Biochemist: What surface does the minibinder cover on this rhodanese domain-containing protein from the grass family, Poaceae?

The target is: MGSLRGGGSGVQEAAAEREARSVDAEEACALLSAGRHRYLDVRMWEDFDKGHVAGARNVPYYLSVTPRAREKNPHFVDQVAALYATHDPIIVGCRSGVRSKLATADLVAAGFKNVRNLEGGYLSLLRAANQEPPET

The starting binder is: MNPKIKGILKFILKFLKIMYKKIEMKMEYIRKLLRKYKKKGDKEIVKFLEEMLQFLDFQLDVIDYFIDKIKKKIKKNQ

The two are predicted to dock like this:
């Protein structure tokens, strides 16, 4: 994933691709309600088990997180590929949208064509629904 | 567990949960700024705000880590 580089046409990592890869909570709710989009939750299982979007599937992006280290799931792309085809429309969410932005980039690099990051993550969906997040 | 230690852990847990919510609110404000400056095309400010979001999200990870450890100590033997 490259940094944003402006200036005319012909940019290295097309700005339109980066923008098309993100949705806010309102748009995500609309897409999920229409029934064509899948929700991929990339939080750790313990968080997923406490509460998640209905019908979501869970593939953790990190296997563990400590103050000193994050252990990335080395099988993340393979595990997602076992659940979805590369053309499936997928909304990718984590707690706050930061981890899922990385996960979305990894999936795009692996050939997934229709993945979108949920900006603000699961917290933004709960806030939009006026619900409290589950305790950790 | 010693009741005094249990009380101290519950106090720290409450403090950590308050910090967590404050950081969440700051992250939402920063996302609003990020959308504004992406529209303006100010790439240096956008990069700075994205770095701030990554830093704050890391602080949430650290807080979650300690919340989980404290909850486990309160509920179960070690």
């Amino acid at each position: 994933m490259g940094s944003l580089r402006g200036g005319g046409s012909g940019v290295q990592e097309a700005a339109a691709e980066r923008e098309a890869r993100s949705v806010d909570a309102e748009e995500a709710c609309a897409l999920l309600s229409a029934g064509r989009h899948r929700y991929l939750d990339v939080r750790m299982w313990e968080d997923f088990d406490k509460g998640h979007v209905a019908g979501a599937r869970n593939v953790p992006y990190y296997l563990s997180v400590t103050p000193r280290a994050r252990e990335k799931n080395p099988h993340f792309v393979d595990q997602v590929a076992a659940l979805y085809a590369t053309h499936d429309p997928i909304i990718v969410g984590c707690r706050s949208g930061v981890r899922s932005k990385l996960a979305t980039a990894d999936l795009v690099a692996a050939g997934f064509k229709n993945v979108r990051n949920l900006e603000g993550g699961y917290l933004s969906l709960l806030r939009a629904a006026n619900q409290e997040p589950p305790e950790t | 567990m010693n009741p005094k230690i249990k009380g101290i852990l519950k106090f720290i847990l409450k403090f950590l949960k308050i910090m967590y919510k404050k950081i969440e609110m700051k992250m939402e404000y920063i996302r609003k700024l990020l959308r504004k400056y992406k529209k303006k095309g100010d790439k240096e400010i956008v990069k700075f705000l994205e770095e701030m979001l990554q830093f704050l999200d890391f602080q949430l990870d650290v807080i979650d880590y300690f919340i989980d450890k404290i909850k486990k100590k309160i509920k179960k033997n070690q």

Structural biologist: Two binder helices cover a largely basic patch, where target R70, R95, R99, K101 and R127 lie alongside nonpolar V65, P67, V98 and L123. All structures and outcomes here are computed predictions, untested by experiment.

Biochemist: What does E24D/K43F do to the starting design?

Structural biologist: Predicted affinity is about unchanged, so the start remains the incumbent, the design to beat. In helix 1, the shorter D24 trades packing against target L123 for a salt bridge with target R127. Binder position 43 makes no lasting contact either way.

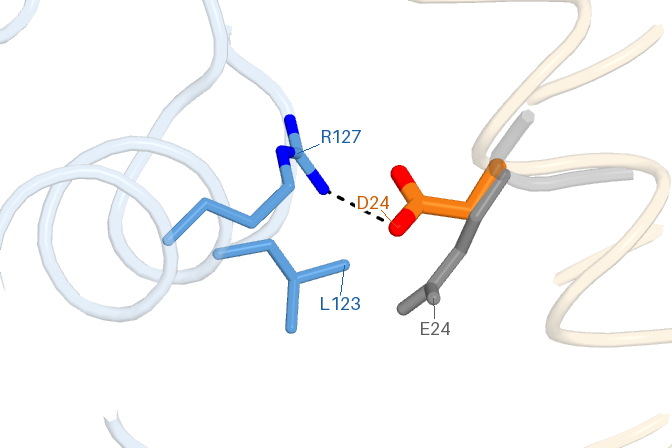
Binder E24D beside target L123 and R127, with the old side chain gray, the new one orange and target residues blue. Dashes in these pictures mark polar contacts in a single prediction; some don't hold up in repeat predictions, and the text doesn't count them.

Biochemist: And K43Y/D64S?

Structural biologist: It is level by the score and is not kept. In helix 2, serine gives up D64's salt bridge with target R95, suggesting that this pair is dispensable. Binder Y43 finds no steady partner.

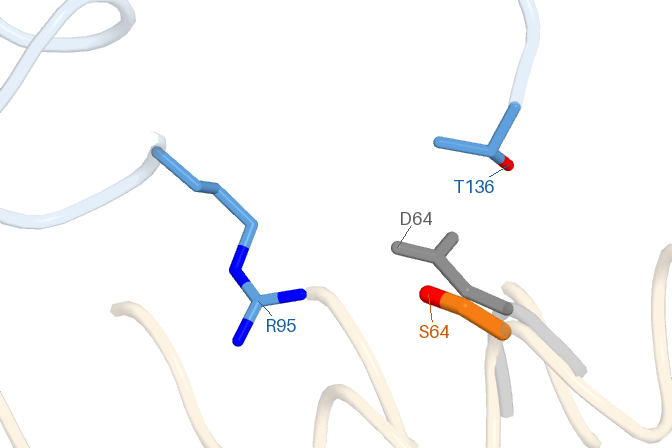
Binder D64S with target R95 and T136.

Biochemist: What about F58Y/D64Q?

Structural biologist: Predicted affinity rises, making this the incumbent. In helix 2, F58 only grazes the target, whereas Y58 lies against target R70 and hydrogen-bonds to the backbone of target T66 and P67. Binder Q64 loses the bridge to target R95. The added hydroxyl may help, but the substitutions arrive together.

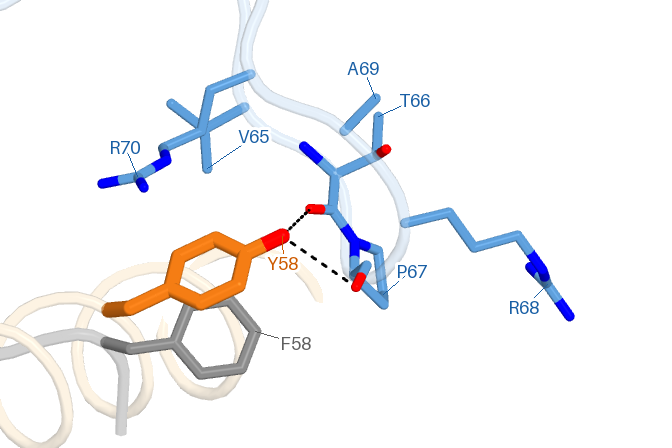
Binder F58Y with target V65 through R70.

Biochemist: How does D57Y/K71E fare?

Structural biologist: It is a far poorer predicted binder and is discarded. In the incumbent, D57 bridges to target R95, hydrogen-bonds to target S96 and touches target V98, while K71 bonds to target T136's backbone. The variant cannot be placed reliably, so its contacts are unknown. Replacing a small, well-connected acid with a bulky ring is a plausible cause, though K71E may contribute.

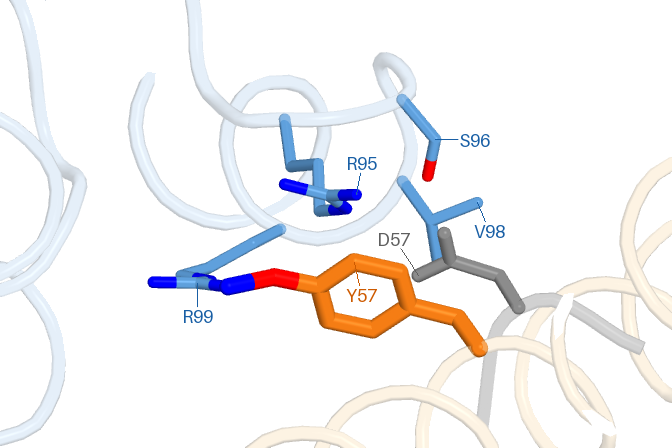
Binder D57Y with target R95, S96, V98 and R99.

Biochemist: And E28D/Y58M?

Structural biologist: Predicted affinity falls, and the incumbent stays. Binder D28 retains the salt bridge with target R127, but M58 loses tyrosine's backbone bonds and scarcely reaches target R70. That points tentatively to the missing ring.

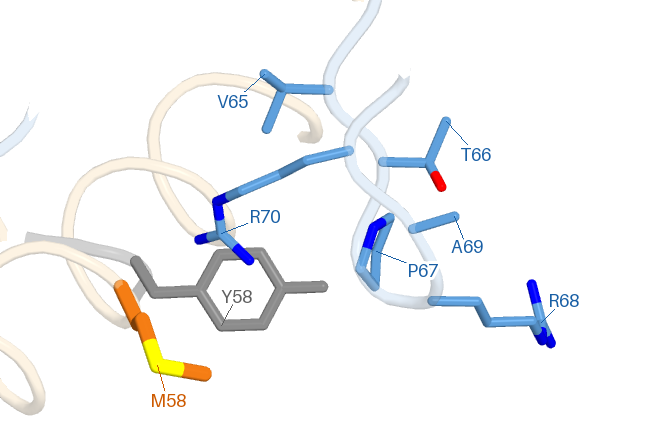
Binder Y58M with target V65 through R70.

Biochemist: What happens with E28R/Y65W?

Structural biologist: It is superior by the score and becomes the incumbent. Binder W65 covers target T66 and P67 as tyrosine does, perhaps more fully. Binder R28 replaces a salt bridge to target R127 with packing, despite their like charges, and binder E24 takes over that bridge. Either substitution could be responsible.

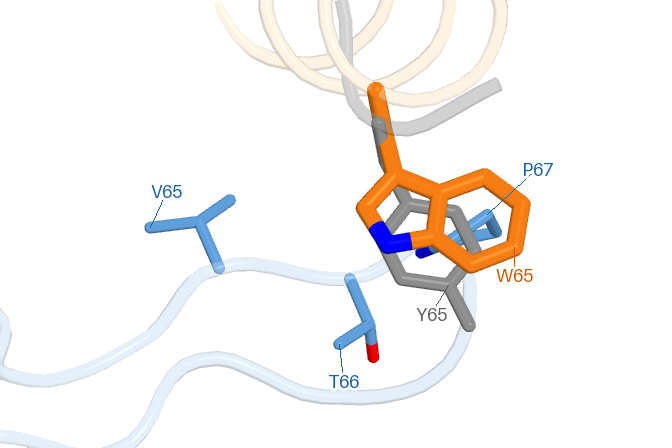
Binder Y65W with target V65, T66 and P67.

Biochemist: And Y20H/L60E?

Structural biologist: Predicted binding is similar, so neither is kept. Binder E60 adds a salt bridge to the packing against target R95, while H20 largely withdraws from target T136. The effects may cancel, or both may be small.

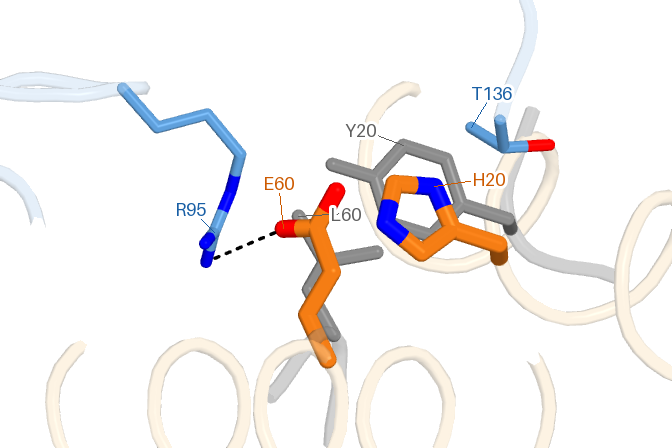
Binder L60E and Y20H with target R95 and T136.

Biochemist: What about K38Q/V62F?

Structural biologist: This variant is predicted to bind worse and is dropped. Binder Q38 loses lysine's bridge to target E119, along with its proximity to positive target K101. Binder F62 still meets target P67. Lost charge pairing or excess bulk could explain it.

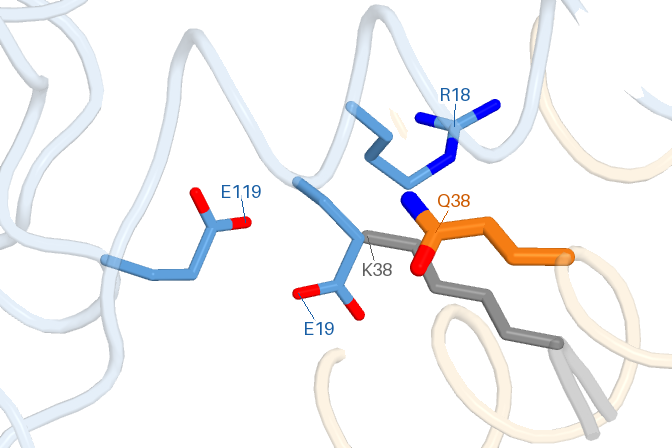
Binder K38Q with target R18, E19 and E119.

Biochemist: And L53A alone?

Structural biologist: Predicted affinity holds steady, and leucine stays. Both side chains merely brush target V98, so there seems to be little packing to lose.

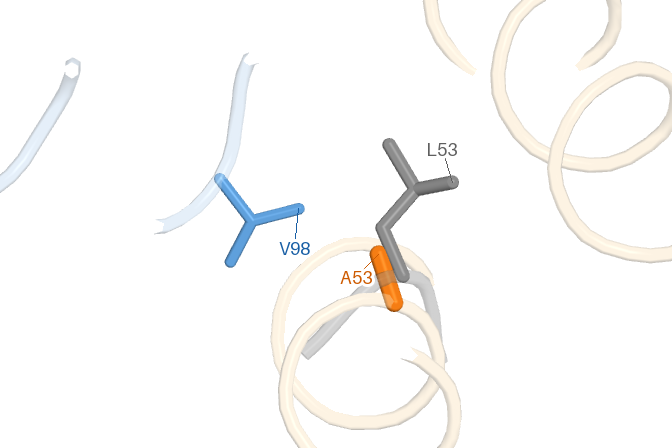
Binder L53A with target V98.

Biochemist: How about E24D/R31Q?

Structural biologist: It is a better predicted binder and the new incumbent. Binder Q31 keeps the hydrogen bond to target S96's backbone while removing a positive charge near target R127. Binder D24 loses its bridge to that arginine and most contact with target L123. Since E24D brings no gain alongside K43F, relieved repulsion is a reasonable but unproven explanation.

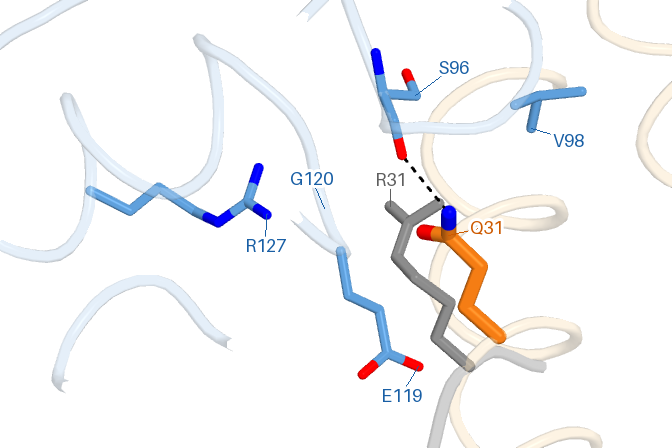
Binder R31Q with target S96, V98, E119, G120 and R127.

Biochemist: And K21R/K71H?

Structural biologist: It is inferior by the score and is set aside. Binder position 21 has no stable contact either way, and H71 keeps the bond to target T136's backbone, so local contacts do not explain it. Farther off, binder D57 loses bridges to target R70 and R99.

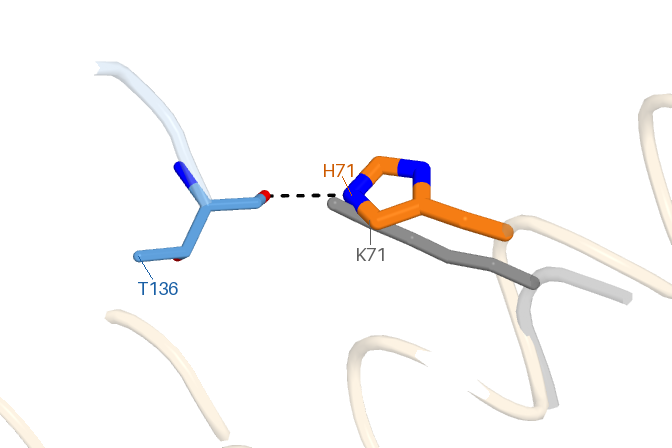
Binder K71H with target T136.

Biochemist: What does R28K/Y58F do?

Structural biologist: It roughly ties by the score, leaving the incumbent in place. Binder K28 stays near target R127. Binder F58 loses the backbone hydrogen bonds but still rests on target V65, A69 and R70, suggesting that here the ring matters more than the hydroxyl.

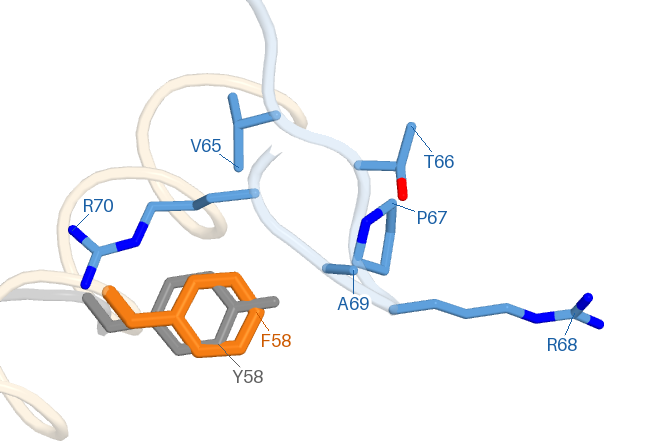
Binder Y58F with target V65 through R70.

Biochemist: And the charge reversal R35E?

Structural biologist: Predicted affinity hardly moves, and arginine stays. A salt bridge from helix 1 to target E119 gives way to neighboring like charges, so that pair apparently contributes little.

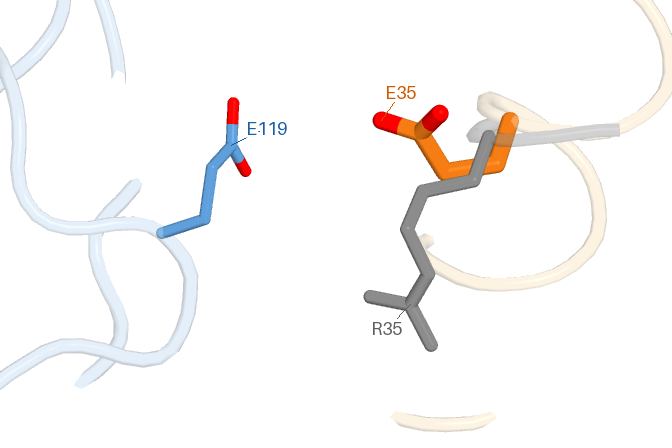
Binder R35E with target E119.

Biochemist: What about R28K/Y58R?

Structural biologist: It is a poorer predicted binder and is not adopted. Binder R58 still bonds to the backbone of target T66 and P67, but loses the ring's packing and brings positive charge beside target R70. R28K is also in the tolerated phenylalanine variant, which implicates arginine at 58.

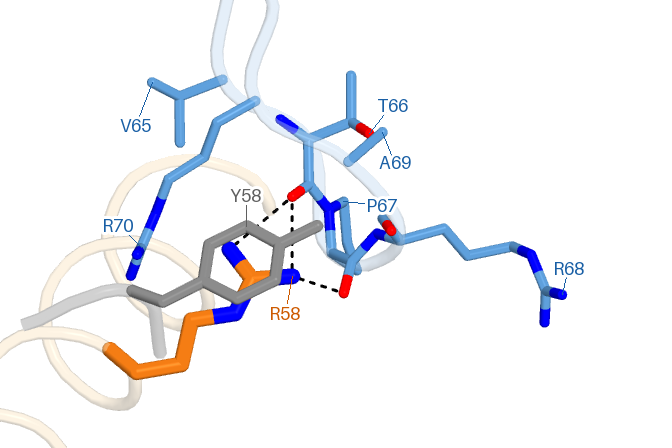
Binder Y58R with target V65 through R70.

Biochemist: And V62A?

Structural biologist: Predicted affinity falls, so valine stays. Alanine still touches target P67, but with fewer carbons it probably covers the proline ring less well.

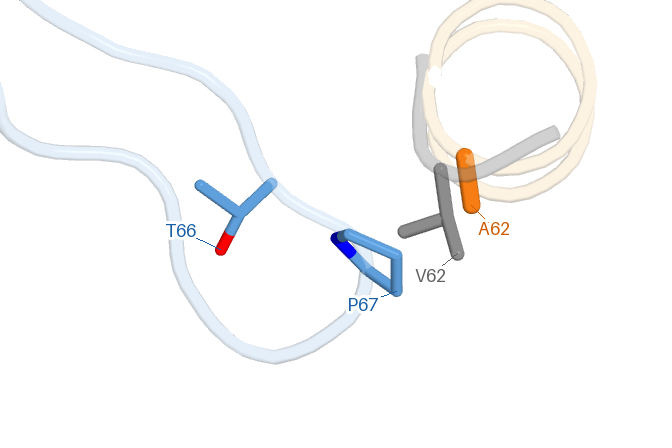
Binder V62A with target T66 and P67.

Biochemist: How does Q31D/D61E fare?

Structural biologist: It is predicted to bind worse, and the incumbent holds. Binder D31 loses the bond to target S96's backbone. The longer E61 keeps the bridge to target R99, loses the one to target R95 and sits near acidic target D47. Either change could be costly.

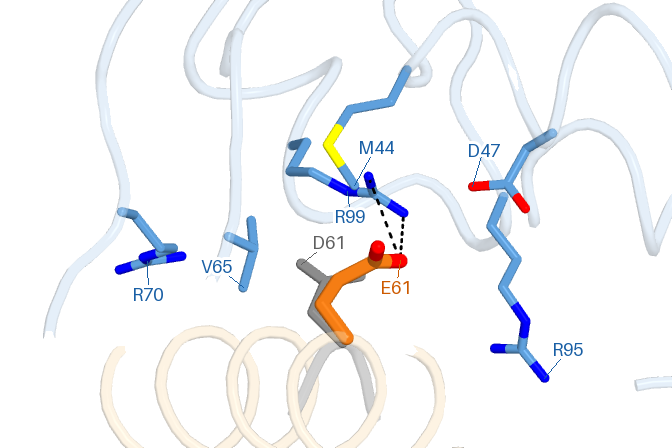
Binder D61E with target D47, V65, R95 and R99 among its neighbors.

Biochemist: And R35K/I70T?

Structural biologist: It is comparable by the score and is not carried forward. Binder K35 only skims target E119, again suggesting that arginine's bridge is optional. Binder position 70 has no persistent contact before or after.

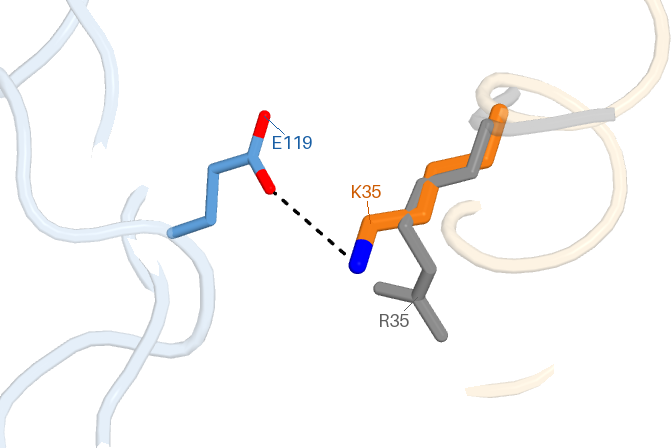
Binder R35K with target E119.

Biochemist: What about Y20Q?

Structural biologist: Predicted affinity rises, and this variant becomes the incumbent. In helix 1, glutamine keeps the packing against target T136 and adds a hydrogen bond, which may explain the gain. Target R95 also switches partners, from binder D57 and D61 to binder D24.

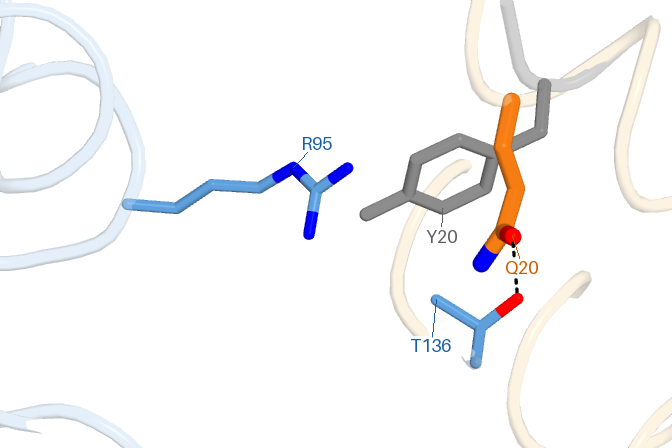
Binder Y20Q with target R95 and T136.

Biochemist: Which design is best overall?

Structural biologist: This incumbent, carrying Y20Q/E24D/E28R/R31Q/F58Y/D64Q/Y65W. It is predicted to bind far better than the start, with a confidently modelled interface.

Its sequence is: MNPKIKGILKFILKFLKIMQKKIDMKMRYIQKLLRKYKKKGDKEIVKFLEEMLQFLDYQLDVIQWFIDKIKKKIKKNQ

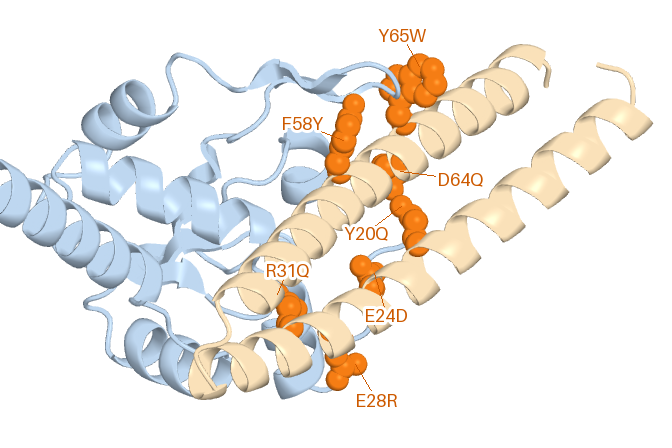
The whole final complex, with the target pale blue, the binder pale orange and side chains that differ from the start as orange spheres.

Biochemist: So what does this target want from a binder?

Structural biologist: On helix 2, the predictions favor short acids at 57 and 61 facing target R99, and an aromatic ring at 58 against target V65, A69 and R70. Binder V62, W65 and F66 supply nonpolar cover for target P67. On helix 1, they favor glutamines at 20 and 31, hydrogen-bonding to target T136 and S96, with binder D24 pairing with target R95. Only the preferences at 20 and 62 rest on single substitutions.

They argue against shrinking binder V62 or putting arginine at 58 and, less certainly, against methionine at 58, a bulky ring at 57, an acid at 31 or a longer acid at 61. Salt bridges from binder positions 35 and 64 appear optional, so a snug fit and well-placed hydrogen bonds look more useful than simply adding charge pairs.